# Nanobody variants against a family 98 glycosyl hydrolase domain

The target is the glycosyl hydrolase family 98 putative carbohydrate-binding module domain-containing protein of Actinoplanes xinjiangensis.

Target sequence: MDLEPVAGAALIRVTAASVFDLPCATNTDRDRERAVRFAVPRGYGGFRSRVVSSGIRDIARLDVRGDNKTLTSVPFTPGQSEVDVSTAVAGHAVLELRITCARPGGAVTFFNAALTR

Starting nanobody, numbered sequentially rather than by an antibody scheme: QVQLVESGGGSVQPGESLRLSCQASGRTHNFPYMAWYRQAPGKQRELVARIIDLYDPFYGDSAWGRFTISRDNTRNTVYLQMTSLNVEDTAVYYCNGIQPENSGPFSISSYWGRGTQVTVSS

Predicted starting complex, target first:
């Protein structure tokens, strides 16, 4: 599934069962947050992923959003952490994963990301 | 059982180069996520570089412009080419590999090597 960037984010390409990344900032003034978006096909009501943080320098927040509404927020602090993310997305047409970072540096990485019925 | 084994560490003078290797042994798997971390005495382990399928490598601030991560999938090996080394690069360097598992909705397997010492001193 190919993804379109939002303002201040780089294009991120995701395939089913692949690992993908949301980095905190690149080297531009517009890189205070990153997002990727997915279509939610009819019949899918859930999103799940294992999320691993690395290199976070200060507070970062991952928002799982449906149709511009935040559904789940997950905080990350410096150090490594692994978090299970499971979010109901039924009734939304677009799923957005958005990271907002207090400082540049680091990333969150998604494993086993899937839409579920 | 998978093991990650680092090699190539050693003692060098400032300005010199080293190439670290991390080879996966045991069952043969491609890791979609491979990374180098380092830990200097009294500091937290920090990301140096990582490589993920389909993406350009990502570098921590300490490695930017000086280090290059690469891999050879035919040998299940990831490399860290370090150039322009300075005293602040002295640390134990660790290899990390992560793969998704199909055993459950959140299952991953994360492997760490034992580390290889890099010492930069005049």
């Amino acid at each position: 599934m190919d993804l379109e960037p939002v303002a201040g984010a780089a294009l991120i390409r995701v395939t089913a069962a692949s690992v993908f990344d949301l980095p905190c900032a690149t080297n531009t003034d517009r890189d205070r947050e990153r997002a990727v978006r997915f279509a939610v096909p009819r019949g899918y009501g859930g999103f799940r992923s294992r999320v691993v943080s690395s290199g976070i320098r200060d507070i970062a927040r991952l928002d799982v959003r449906g149709d511009n509404k935040t559904l789940t927020s997950v905080p990350f602090t410096p150090g490594q952490s692994e978090v299970d993310v499971s979010t109901a997305v039924a009734g939304h047409a677009v799923l957005e994963l958005r990271i907002t970072c207090a400082r540049p540096g680091g990333a969150v990485t998604f494993f086993n990301a899937a839409l579920t019925r | 059982q998978v093991q990650l084994v680092e090699s190539g560490g050693g003692s060098v003078q400032p300005g010199e180069s080293l190439r670290l290797s991390c080879q996966a042994s045991g069952r043969t798997h491609n890791f979609p996520y491979m990374a180098w971390y380092r830990q200097a005495p009294g500091k937290q382990r920090e990301l140096v570089a990582r490589i993920i399928d389909l993406y350009d490598p990502f570098y921590g601030d300490s490695a930017w412009g000086r280090f290059t991560i690469s891999r050879d999938n035919t040998r299940n090996t990831v490399y860290l080419q370090m150039t322009s080394l300075n005293v602040e690069d002295t640390a134990v360097y660790y290899c990390n590999g992560i793969q998704p598992e199909n055993s459950g909705p959140f299952s991953i397997s994360s492997y760490w090597g034992r580390g290889t010492q890099v010492t930069v001193s005049s």

All structures and binding effects here are computed and still need testing at the bench.

## Across the binding loops

Should I expect R to W at nanobody position 50 to leave binding intact, or change it?

Prediction: Change it, much for the worse. In the parent, this CDR2 arginine forms a salt bridge with target D21. Tryptophan cannot supply that charge, which may explain why no reliable complex emerges.

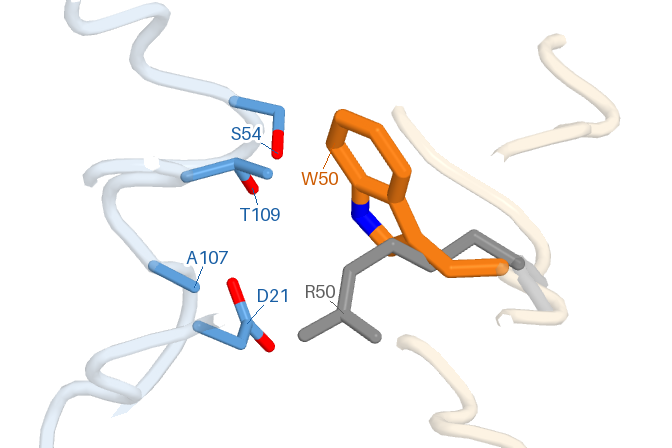
R to W at position 50, overlaid on the parent's pose, with the old side chain gray, the new one orange, and target D21, S54 and T109 blue. These views use one predicted model apiece and draw its polar contacts as dashes; the discussion ignores those that don't recur across predictions.

Is it true that F to R at position 106 with I to W at position 108 would leave binding unaffected?

Prediction: No, binding would drop sharply. In CDR3, F106 lies against target R48, S49, R50, D84 and V85, and I108 against target R50 and F111. Added charge near arginines or added bulk could each leave the variant without a settled pose.

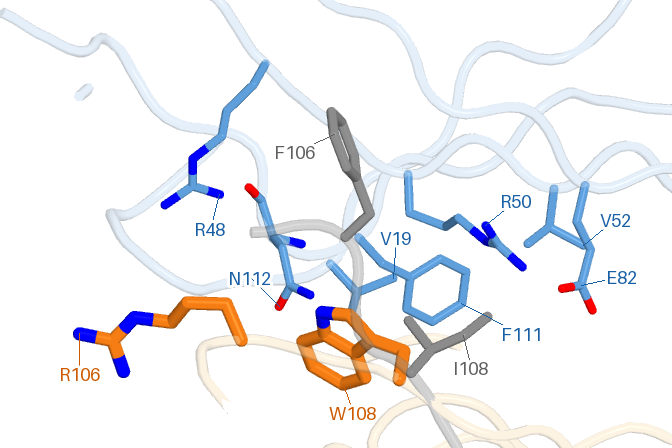
The mutations at positions 106 and 108, overlaid on the parent's pose, with target R48, R50 and F111.

Is the variant with Y to R at position 33 a stronger binder?

Prediction: No, it's far weaker, with no dependable binding mode. Y33 in CDR1 rests on target T109 and F111, a patch that probably suits an aromatic ring better than a flexible, charged chain.

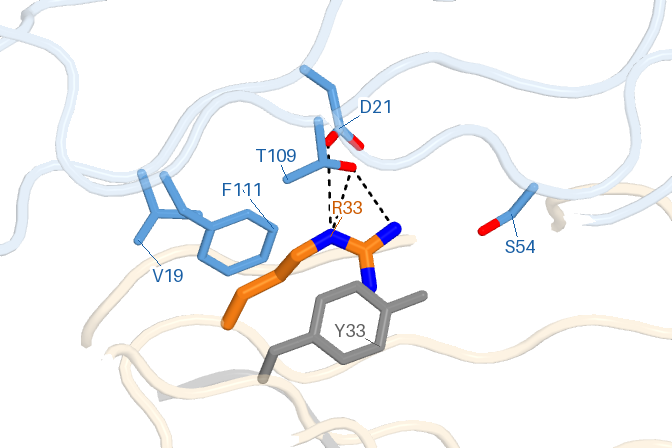
Y to R at position 33, with target V19, T109 and F111.

Should I expect D to S at position 56 with G to D at position 104 to change binding?

Prediction: Yes, for the better, and this variant becomes the parent. Position 56 in CDR2 has no lasting target contact either way, and position 104 in CDR3 gives up a faint touch on target N112.

Nearby, nanobody P100 meets target N112, P105 gains a backbone hydrogen bond to it, and F106 reaches target L11. P105 stops packing against target R48, and F106 leaves target S49 and R50. CDR3 seems to resettle, but neither mutation can be credited alone.

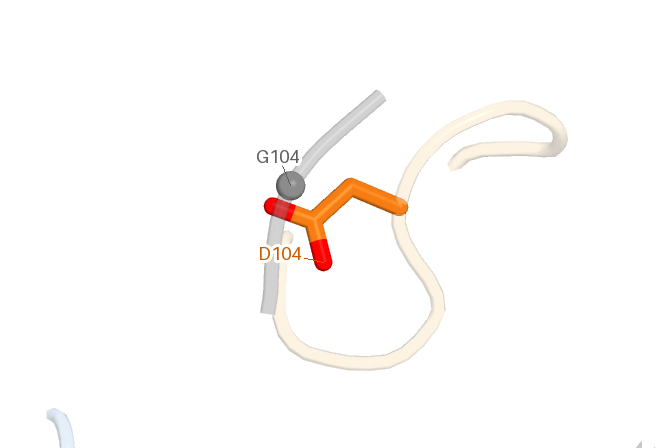
G to D at position 104, with no target residue near enough to draw.

## CDR2 beside target D21

Is it true that I to N at position 52 would leave binding unaffected?

Prediction: No, binding would fall steeply, and the pose becomes uncertain. I52 sits against target D21. Asparagine is similar in size but polar, so it may make a poorer packing surface.

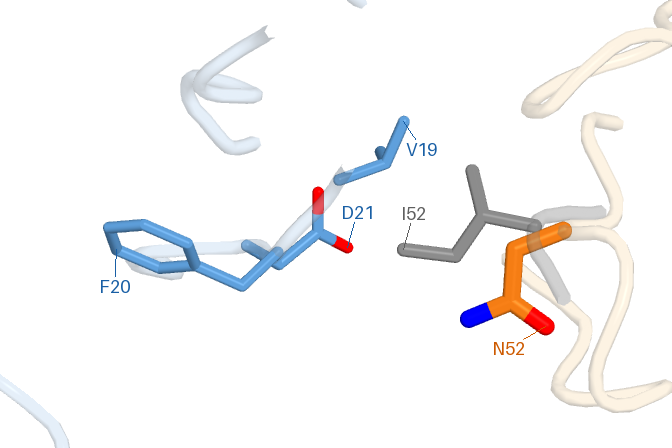
I to N at position 52, overlaid on the parent's pose, with target V19, F20 and D21.

Is the variant with I to Y at position 52 a stronger binder?

Prediction: No, it's much weaker, again without a trustworthy pose. The space beside target D21 may be too tight for a ring, suggesting that shape matters here as well as polarity.

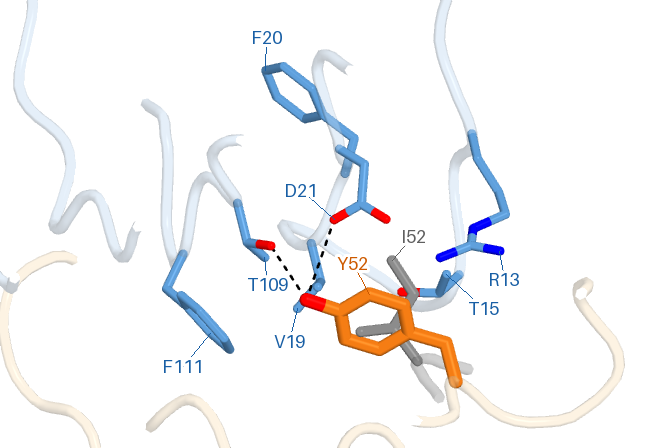
I to Y at position 52, with target V19, F20, D21 and T109.

## CDR3 and neighboring loops

Should I expect S to G at position 103 to leave binding intact, or change it?

Prediction: Change it, greatly for the worse, with no convincing complex. S103 has no stable target contact, so contacts do not explain this. Glycine may make CDR3 too flexible.

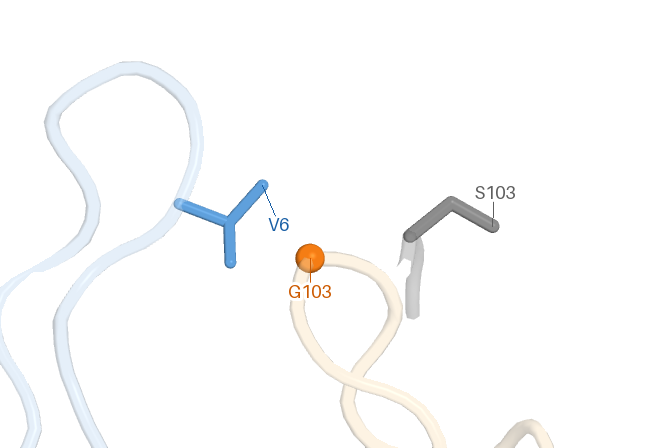
S to G at position 103, overlaid on the parent's pose, with target V6.

Is it true that N to H at position 96 would leave binding unaffected?

Prediction: No, binding would drop. N96, at the base of CDR3, hydrogen bonds to target Q80, which histidine only grazes. Nanobody P100 also loses target F111 and N112. New contacts, from nanobody R50 to target S54 and from I52 to target T109, apparently do not compensate.

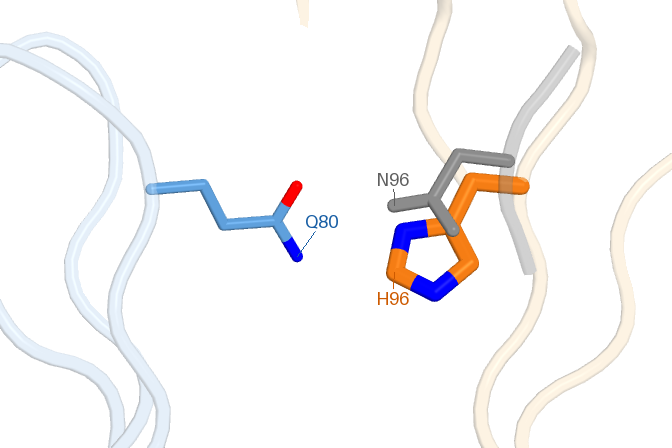
N to H at position 96, with target Q80.

Is the variant with P to D at position 100 and I to V at position 108 a stronger binder?

Prediction: No, it's far weaker and finds no clear pose. Both original residues touch target F111, with P100 also meeting target N112 and I108 meeting target R50 and E82. Either a charge beside F111 or valine's shorter reach could be responsible.

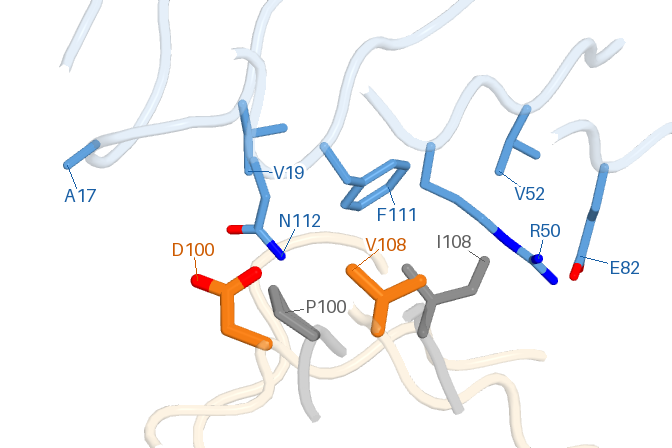
The mutations at positions 100 and 108, with target R50, E82, F111 and N112.

Should I expect R to T at position 50 with P to G at position 105 to change binding?

Prediction: Yes, much for the worse, leaving the pose unresolved. Threonine cannot form the salt bridge to target D21, and glycine may loosen the backbone that hydrogen bonds to target N112. Their effects cannot be separated.

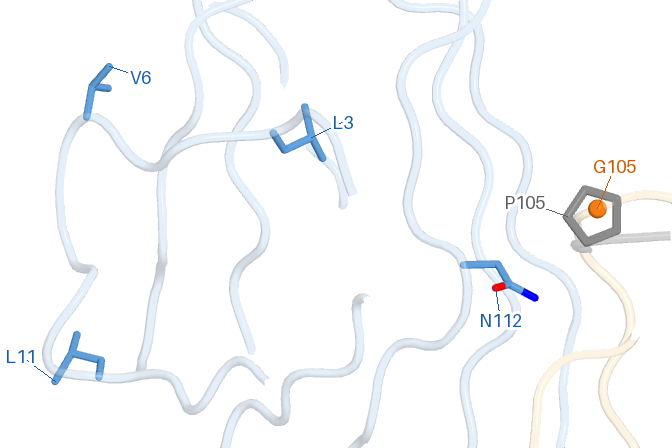
P to G at position 105, with target L11 and N112.

Is it true that P to W at position 32 with I to K at position 108 would leave binding unaffected?

Prediction: No, binding would drop heavily, with no reliable docking. P32 in CDR1 contacts target V19, where tryptophan may not fit. Lysine might pair with target E82, but would also bring charge beside target R50 and F111. Either mutation could be at fault.

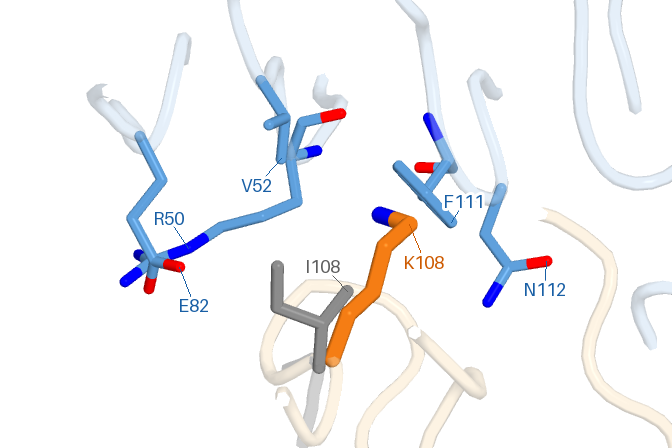
I to K at position 108, overlaid on the parent's pose, with target R50, E82 and F111.

Is the variant with P to F at position 32 and Y to L at position 55 a stronger binder?

Prediction: No, it's much weaker, and its placement is uncertain. The parent sets P32 against target V19 and Y55, in CDR2, against target F20. Crowding at the first site or losing the ring at the second could explain it.

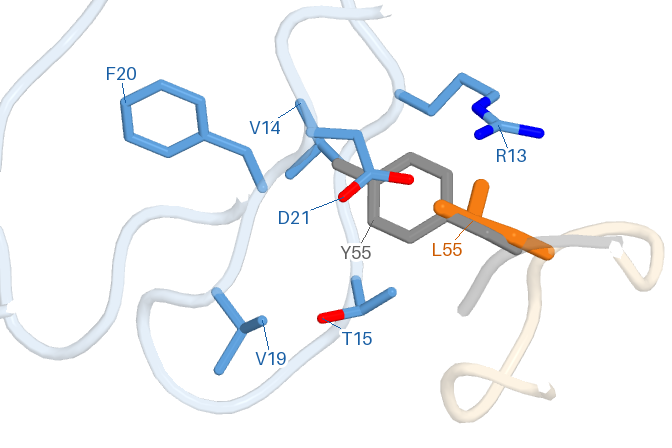
Y to L at position 55, with target V19, F20 and D21.

## CDR3 around target F111 and N112

Should I expect I to L at position 108 to leave binding intact, or change it?

Prediction: Change it, for the better, so this mutation joins the parent. Leucine keeps isoleucine's contacts with target R50, E82 and F111, while nanobody P105 now packs against target N112 and F106 regains target S49. Moving the side chain's branch point may let the loop sit more snugly.

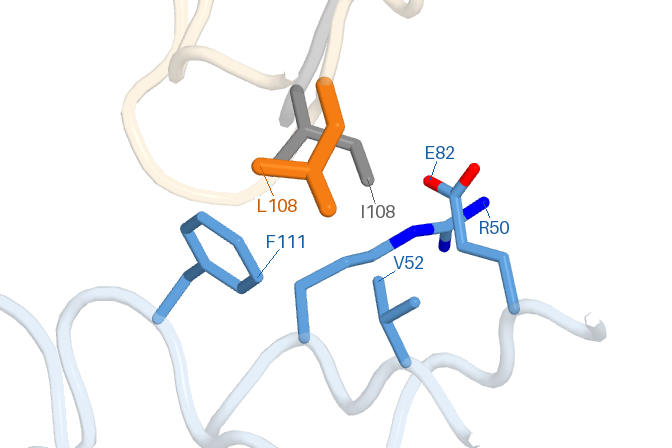
I to L at position 108, with target R50, V52, E82 and F111.

Is it true that P to W at position 100 would leave binding unaffected?

Prediction: No, binding would fall sharply, and no firm pose remains. P100 lies on target F111. Tryptophan offers more nonpolar surface, but proline's compact ring and backbone restraint probably matter more.

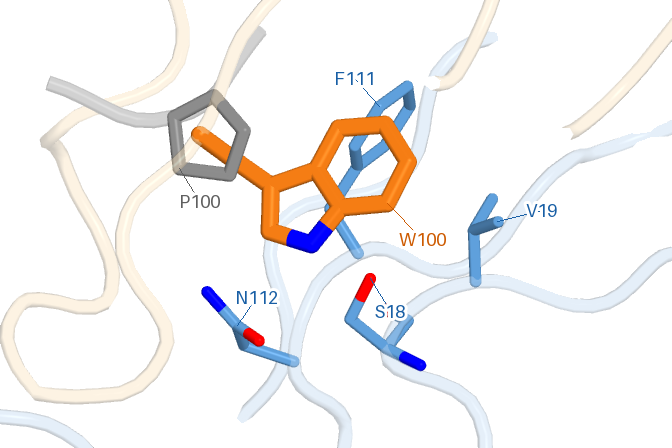
P to W at position 100, overlaid on the parent's pose, with target V19, F111 and N112.

Is the variant with F to Y at position 106 a stronger binder?

Prediction: No, it's far weaker, with no credible pose. F106 nestles among target L11, R48, S49 and N112. Tyrosine adds only a hydroxyl, so the site may lack room or a partner for a polar tip.

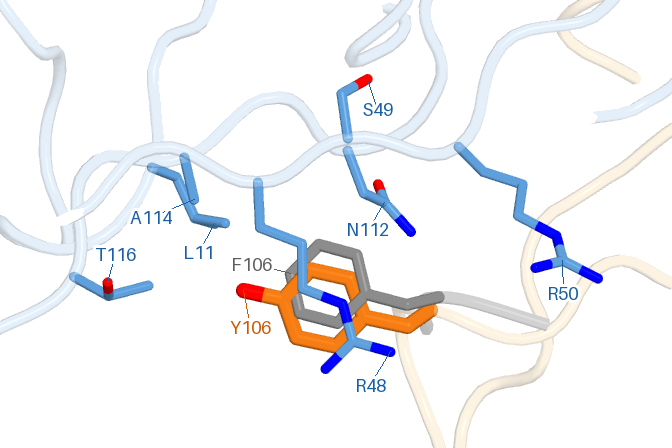
F to Y at position 106, with target L11, R48, S49 and N112.

## CDR2 and CDR1 against the target's strands

Should I expect F to L at position 58 to leave binding intact, or change it?

Prediction: Change it, much for the better, and this variant is the new parent. In CDR2, phenylalanine touches target G106, whereas leucine touches both G106 and S54. Hydrogen bonds also appear from nanobody Y33 and N96 to target Q80, and from nanobody R50 to target T109. The smaller side chain may let the surfaces draw closer.

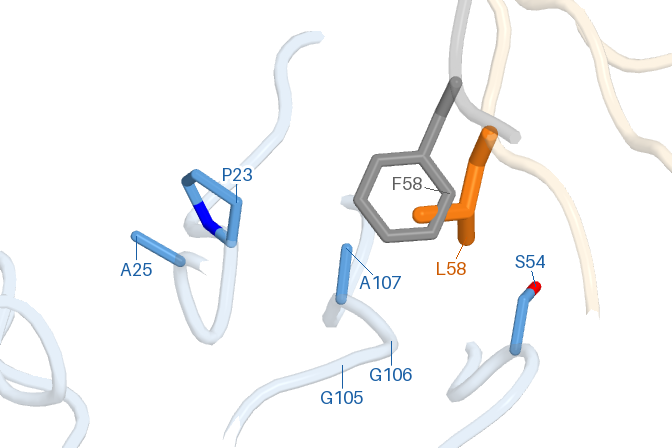
F to L at position 58, with target S54, G106 and A107.

Is it true that N to E at position 30 with I to L at position 52 would leave binding unaffected?

Prediction: No, binding would drop. Position 30 in CDR1 makes no persistent target contact either way. Leucine at 52 keeps target V19, D21 and T109 but loses F20. Nanobody Y33 also loses target V52, and F106 loses target L11. Poorer packing is plausible, though the glutamate may contribute.

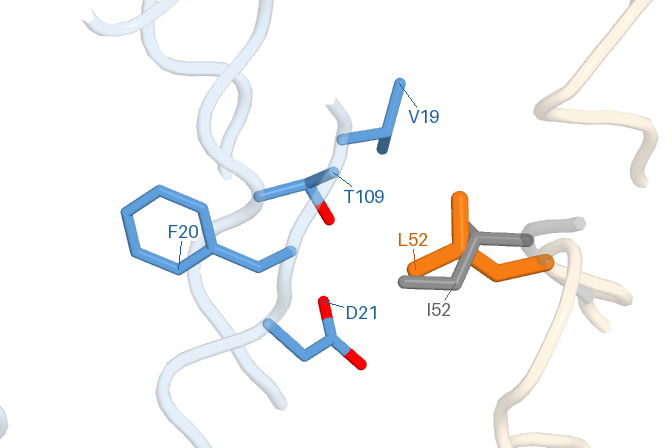
I to L at position 52, with target V19, F20, D21 and T109.

## What the target wants

The best design carries D to S at position 56, F to L at 58, G to D at 104 and I to L at 108. It is predicted to bind far better than the start, with a confidently modelled interface.

Final sequence: QVQLVESGGGSVQPGESLRLSCQASGRTHNFPYMAWYRQAPGKQRELVARIIDLYSPLYGDSAWGRFTISRDNTRNTVYLQMTSLNVEDTAVYYCNGIQPENSDPFSLSSYWGRGTQVTVSS

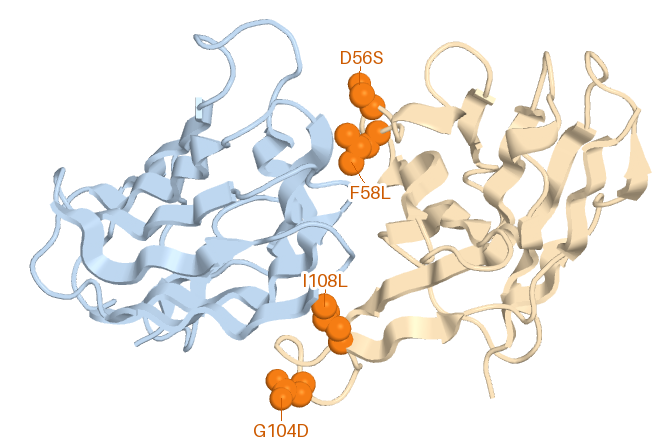
The final complex, with the target pale blue, the nanobody pale orange and the mutated side chains as orange spheres.

The predictions favor nonpolar cover over target F111 from nanobody P32, Y33, I98, P100 and L108. They also favor isoleucine at 52 against target V19 and F20, leucine at 58 against target S54 and G106, and phenylalanine at 106 beside target L11.

The modelled polar anchors are salt bridges from nanobody R50 and D61 to target D21 and R57, respectively. Hydrogen bonds add to these, from Y33, Y37 and N96 to target Q80 and from the P105 backbone to target N112.

The predictions argue against losing the arginine at 50, placing large rings at 52 or 100, or introducing charge at 33, a hydroxyl at 106, histidine at 96 or glycine at 103. On the packed surface, they favor reshaping or trimming nonpolar side chains at select positions over adding bulk.